The starting design is a 64-residue minibinder of three helices, modelled against the putative HTH-type transcriptional regulator YddM from Brevundimonas.

Target sequence: MTKMTAPTHPGEIIRDHILPAFGLTIVSAAEALGVARPGFNTMLNGKRALTHEMALKIEALTGVSAEMLTNAQNEYDLAEARARKREIVAGIKKLQPIAA

Starting binder: MPSVDEIVRMIAEEMDEEVKRGEVSEERVKRLAEEYAKKYGVPKLPAVIKQGLTSELRRRLAAQ

In silico complex, binder last:
Amino acid sequence: MTKMTAPTHPGEIIRDHILPAFGLTIVSAAEALGVARPGFNTMLNGKRALTHEMALKIEALTGVSAEMLTNAQNEYDLAEARARKREIVAGIKKLQPIAA
Amino acid sequence: MPSVDEIVRMIAEEMDEEVKRGEVSEERVKRLAEEYAKKYGVPKLPAVIKQGLTSELRRRLAAQ
Repeated sequence: MTKMTAPTHPGEIIRDHILPAFGLTIVSAAEALGVARPGFNTMLNGKRALTHEMALKIEALTGVSAEMLTNAQNEYDLAEARARKREIVAGIKKLQPIAA
Repeated sequence: MPSVDEIVRMIAEEMDEEVKRGEVSEERVKRLAEEYAKKYGVPKLPAVIKQGLTSELRRRLAAQ
């Protein structure tokens, strides 16, 4: 059984798969989306989060759902946070639910 | 014409027994993503289907 890979940043999915499928370059995509190129490029390289606003713009341009793109960002962010889990959850005691 | 999201759900349902057994293989995920992309007329987006399917299967495996 092959283990599933770590989550990919949605910017890399857009850069490597979505834009090429529509014949778009980074330049022409930024123009079509009405966004500044430097911030867009930073997101495509996985160095900045995909925002909900950007996800909706990409959905409008390509038809790839904003939900799929934002889910990918959430999975990436959670995986990154889990690598620091001990630090993040230090001192937190698990509770038990009360009786229904 | 099904959306990428609908295609992902179709494949995840086909893989339901594999998910229940915890026997999800990346090769099968890739193959089904490619097959469904071709079948439903989105041959340029199999990697997007694969990404969505991987996310969905992670959620289902975690829910067990």

All structures and binding effects here are computed, not measured.

Binder helix 3 supplies most of the interface. A47, V48 and Q51 lie against a patch formed by target I13, H17, I18 and V64, while S55, R58 and R59 engage target E75. V24, E26, T54 and R58 gather around M4 in the target's N-terminal loop, and helix 1 reaches target S65 and M68. Substitutions are always in the binder, and each variant is compared with the reference, the best design so far.

## Variant 1: K20E+G22E+T54A

For K20E+G22E+T54A, predicted affinity falls relative to the starting design, which remains the reference. K20 and G22 have no lasting target contacts, whereas T54 rests on target M4. The variant cannot be placed reliably, leaving the cause unclear.

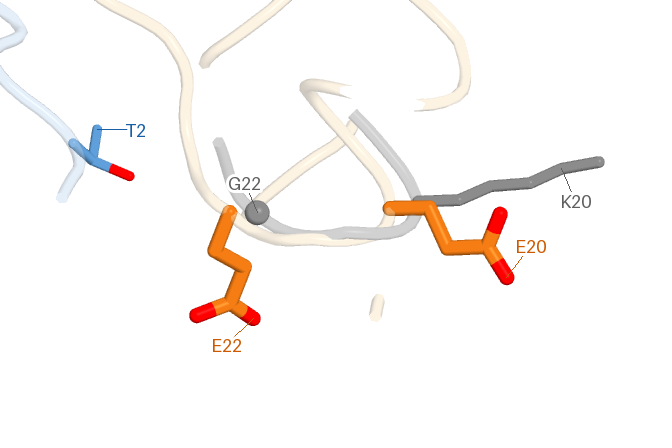
G22E and K20E near target T2, with old side chains gray, new ones orange and target residues blue. Throughout, dashed lines are the polar contacts of just the one model drawn; only those that persist from model to model count as bonds in the text.

## Variant 2: G22E+S25D

With G22E+S25D installed, the design is expected to bind about equally well, so the reference stands. In this binder loop, E22 gains a glancing contact with target M1 and T2, while position 25 loses one with target T2.

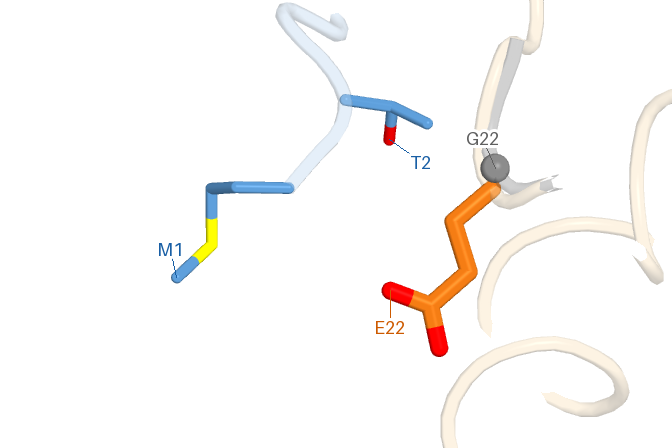
G22E with target M1 and T2.

## Variant 3: G52F

Consider G52F. It leaves predicted binding about the same and is not kept. Glycine in helix 3 only grazes target M68, while phenylalanine reaches the hydrophobic target residues I13, V64, M68 and L69. Losses elsewhere, including binder V48 against target V64, may offset that packing.

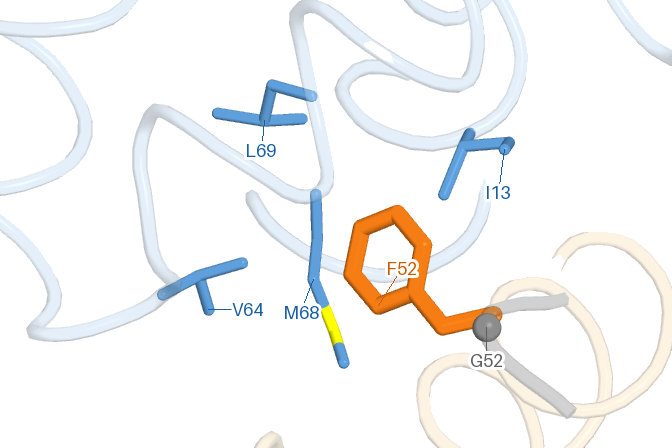
G52F with target I13, V64, M68 and L69.

## Variant 4: E18D+G52F

E18D+G52F, set against the reference, is modelled as an equivalent binder and is not adopted. F52 finds the same hydrophobic patch, and position 18 in helix 1 has no steady target partner with either acidic side chain.

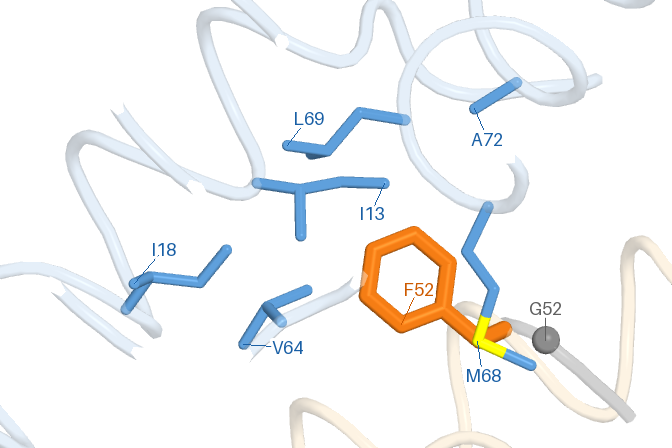
G52F among target I13, I18, V64, M68, L69 and A72.

## Variant 5: G52F+T54A

For G52F+T54A, computed affinity rises, making this the new reference. F52 packs as before, while the smaller A54 only brushes target M4. Since G52F alone is neutral, T54A appears to help in this background. The contacts do not show why, though alanine generally suits a helix better than branched threonine.

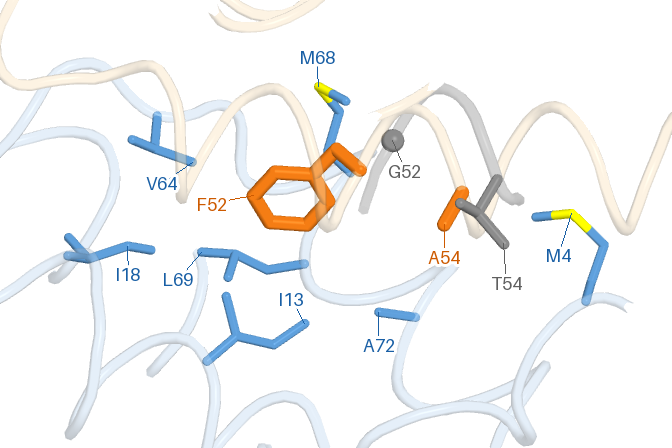
G52F and T54A with target residues including M4, I13, V64, M68 and L69.

## Variant 6: A47E+F52G

With A47E+F52G installed, the binder is predicted to be far inferior, and the reference stays. The pair removes the aromatic ring and introduces a charge where alanine meets target H17. No dependable pose emerges, and either change could be responsible.

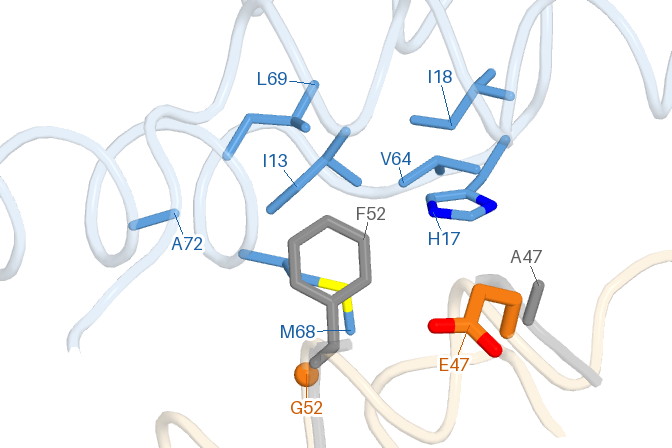
F52G and A47E with target residues including H17, V64, M68 and L69.

## Variant 7: Q51E

Take Q51E. It helps predicted binding and is carried forward. Glutamine lies against target I13 and H17; glutamate keeps the I13 contact and adds a hydrogen bond to target T8. A carboxylate is a good hydrogen-bond acceptor, which plausibly outweighs the loss of a bond from binder E26 to target T5.

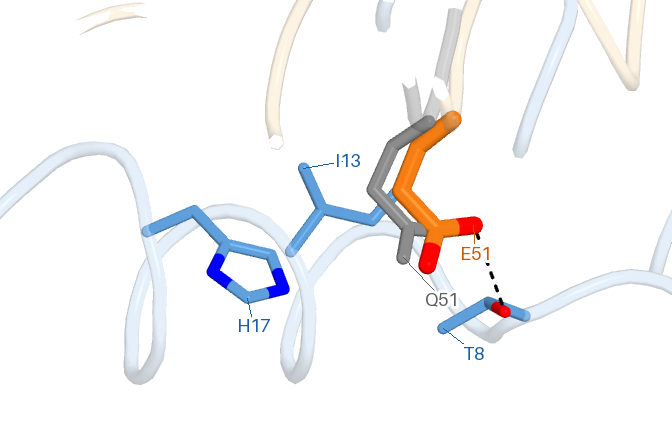
Q51E with target T8, I13 and H17.

## Variant 8: A47E

A47E, set against the reference, is a far weaker binder in the model and is dropped. The contact with target H17 disappears and the binder shifts. In this background, a longer, charged side chain seems hard to accommodate in alanine's place.

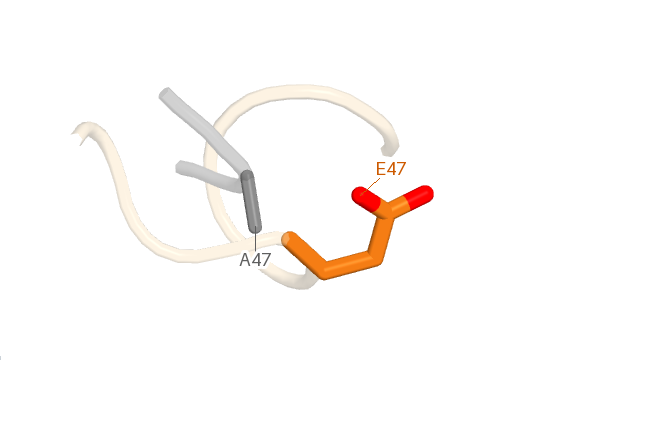
A47E, with the old binder laid onto the new pose.

## Variant 9: G22E+A47E

For G22E+A47E, predicted affinity falls steeply, so the reference is unchanged. There, G22 skims target T2 and A47 rests on target H17; the variant has no reliable placement. A47E is the likelier cause, given its effect alone.

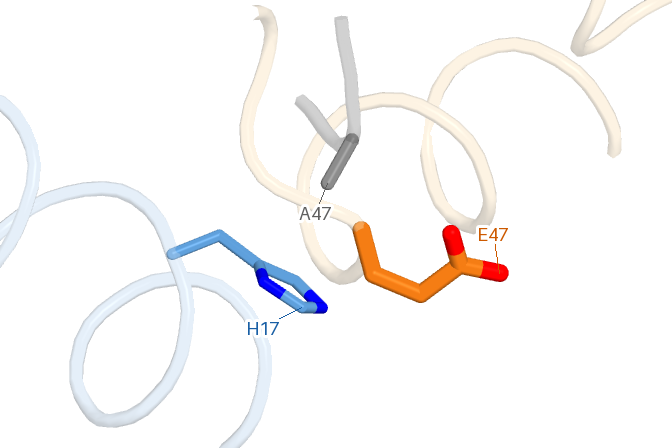
A47E with target H17, the variant laid onto the earlier design's pose.

## Variant 10: G22E+L53V

With G22E+L53V installed, the design is predicted to be a superior binder and becomes the reference. Position 22 trades a faint contact with target T2 for one with target M1, and position 53 in helix 3 stays off the interface. Binder E26 regains its hydrogen bond to target T5, while F52 leaves target I13. The benefit may be indirect and cannot be assigned to either substitution.

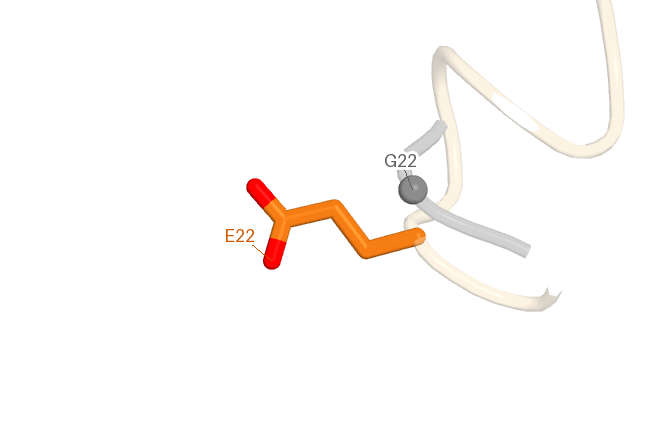
G22E, with no target residue close enough to draw.

## Variant 11: E51V+A54F

Now consider E51V+A54F. It hurts computed binding badly and is discarded. V51 still meets target I13, but its nonpolar side chain cannot hydrogen-bond to target T8. F54 packs more fully on target M4 than alanine does, while binder E26 loses a bond to target T5. The added packing apparently fails to repay the lost polar contacts.

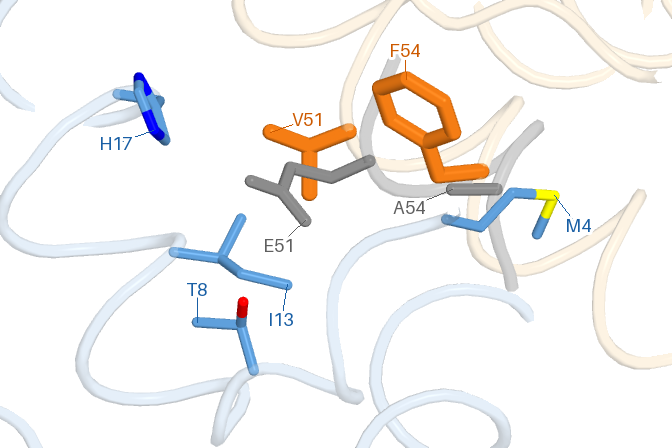
E51V and A54F with target M4, T8, I13 and H17.

## Variant 12: A47L+V48I

A47L+V48I is predicted to bind more weakly than the reference and is not kept. Both larger side chains retain their partners: target H17 for position 47, and target H17 and I18 for position 48. Binder E51 stops packing against target T8, suggesting that the extra bulk disturbs the neighboring fit.

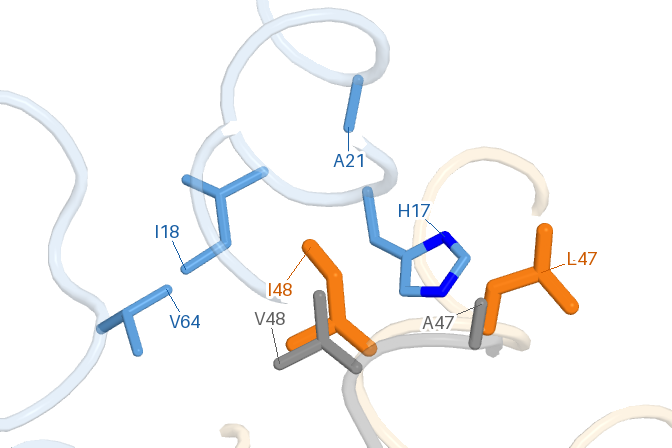
V48I and A47L with target H17, I18, A21 and V64.

## Variant 13: L45Q+A54R

For L45Q+A54R, modelled affinity drops sharply, and the reference holds. Loop position 45 goes from brushing target A21 and F22 to brushing only F22. R54 reaches beyond alanine, packing on target M4 and hydrogen-bonding to target T5, A6 and T8. However, binder R58 loses a bond to target T5, and K44 leaves target A21. The two arginines may compete for the same loop, so new bonds need not mean a net gain.

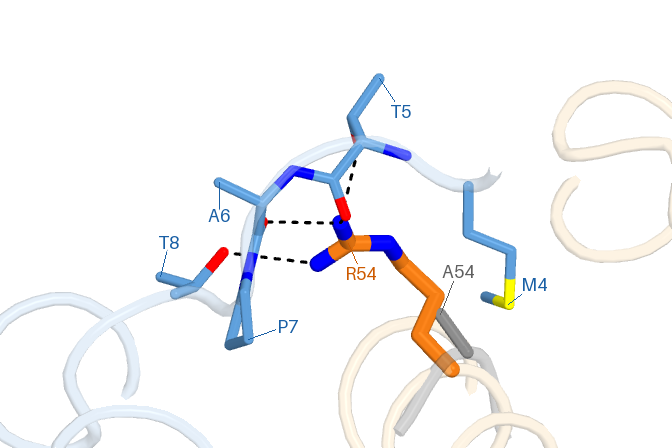
A54R with target M4, T5, A6, P7 and T8.

## Variant 14: M1S+V42K+A47E

With M1S+V42K+A47E installed, the design is expected to bind better, and all three are carried forward. Loop positions 1 and 42 make no steady target contact before or after. E47 now lies against target H17, as alanine does. Only M1S, V42K and L53V separate this design from variant 9, so tolerance of E47 appears to depend on its background. K42 might balance the added negative charge, but the contacts do not establish this.

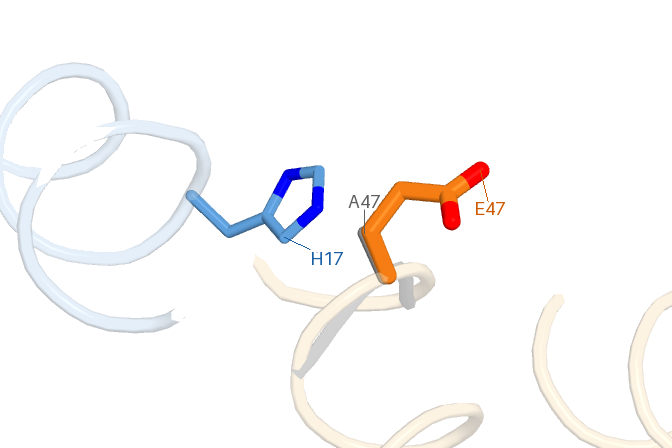
A47E with target H17.

## Variant 15: V48I+L57Y+R58M

Turn to V48I+L57Y+R58M. It greatly weakens predicted binding and is set aside. In the reference, V48 meets target H17, L57 meets target M4, and R58 links target T5 and E75 through hydrogen bonds and a salt bridge. Methionine cannot replace that polar chemistry, a plausible cause, although three simultaneous changes and no trustworthy pose leave it uncertain.

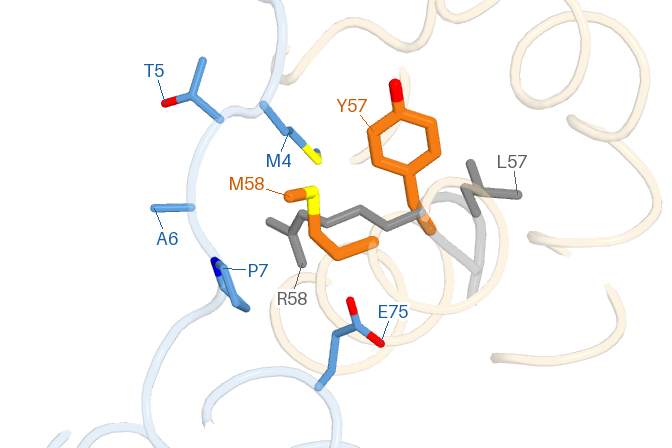
R58M and L57Y with target M4, T5, A6, P7 and E75.

## Variant 16: V24I+E26N

V24I+E26N, set against the reference, is computed to be a far weaker binder and is not adopted. Loop residue V24 holds target T2 and M4, while E26 in helix 2 hydrogen-bonds to target T5. Neither replacement keeps a steady contact, the binder moves, and its L57 and L61 leave target M4. Shorter, neutral asparagine may fail to hold the target loop, or isoleucine may crowd it.

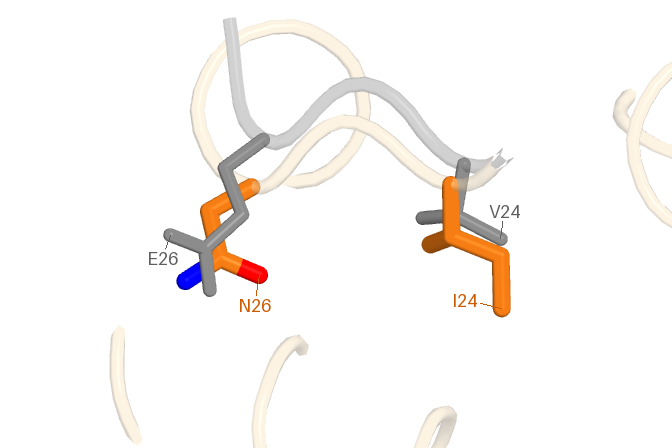
E26N and V24I, with the old binder laid onto the new pose.

## The resulting design

The best design is variant 14, which carries M1S+G22E+V42K+A47E+Q51E+G52F+L53V+T54A. It is predicted to bind far better than the start, with a confidently modelled interface.

Final binder: SPSVDEIVRMIAEEMDEEVKREEVSEERVKRLAEEYAKKYGKPKLPEVIKEFVASELRRRLAAQ

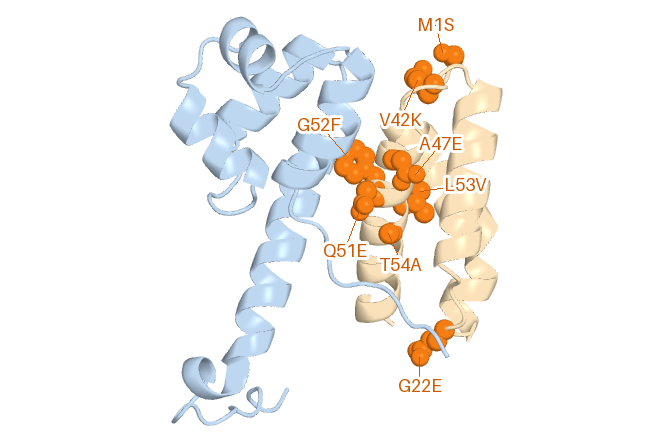
The final complex, with the target pale blue, the binder pale orange and side chains that differ from the start as orange spheres.

## What this target wants

The predictions favor a binder that holds both the target's N-terminal loop and its helical face. At the loop, hydrophobic binder residues V24, L57 and L61 surround target M4, while acidic E26 and E51 hydrogen-bond to target T5 and T8, respectively. Arginine at binder position 58 links target T5 to E75, which binder S55 also engages.

On the helical face, the favored design places aromatic F52 against target V64, M68 and L69, a predicted gain seen only once small A54 accompanies it. Binder D5 and V8 add contacts with target M68. V48 and position 47 rest on target H17, where alanine is tolerated and glutamate works only in a suitable background.

The predictions disfavor variants that remove the polar contacts of binder positions 26, 51 or 58, or add bulk at 48 or 54, although each of these changes is tested only alongside others.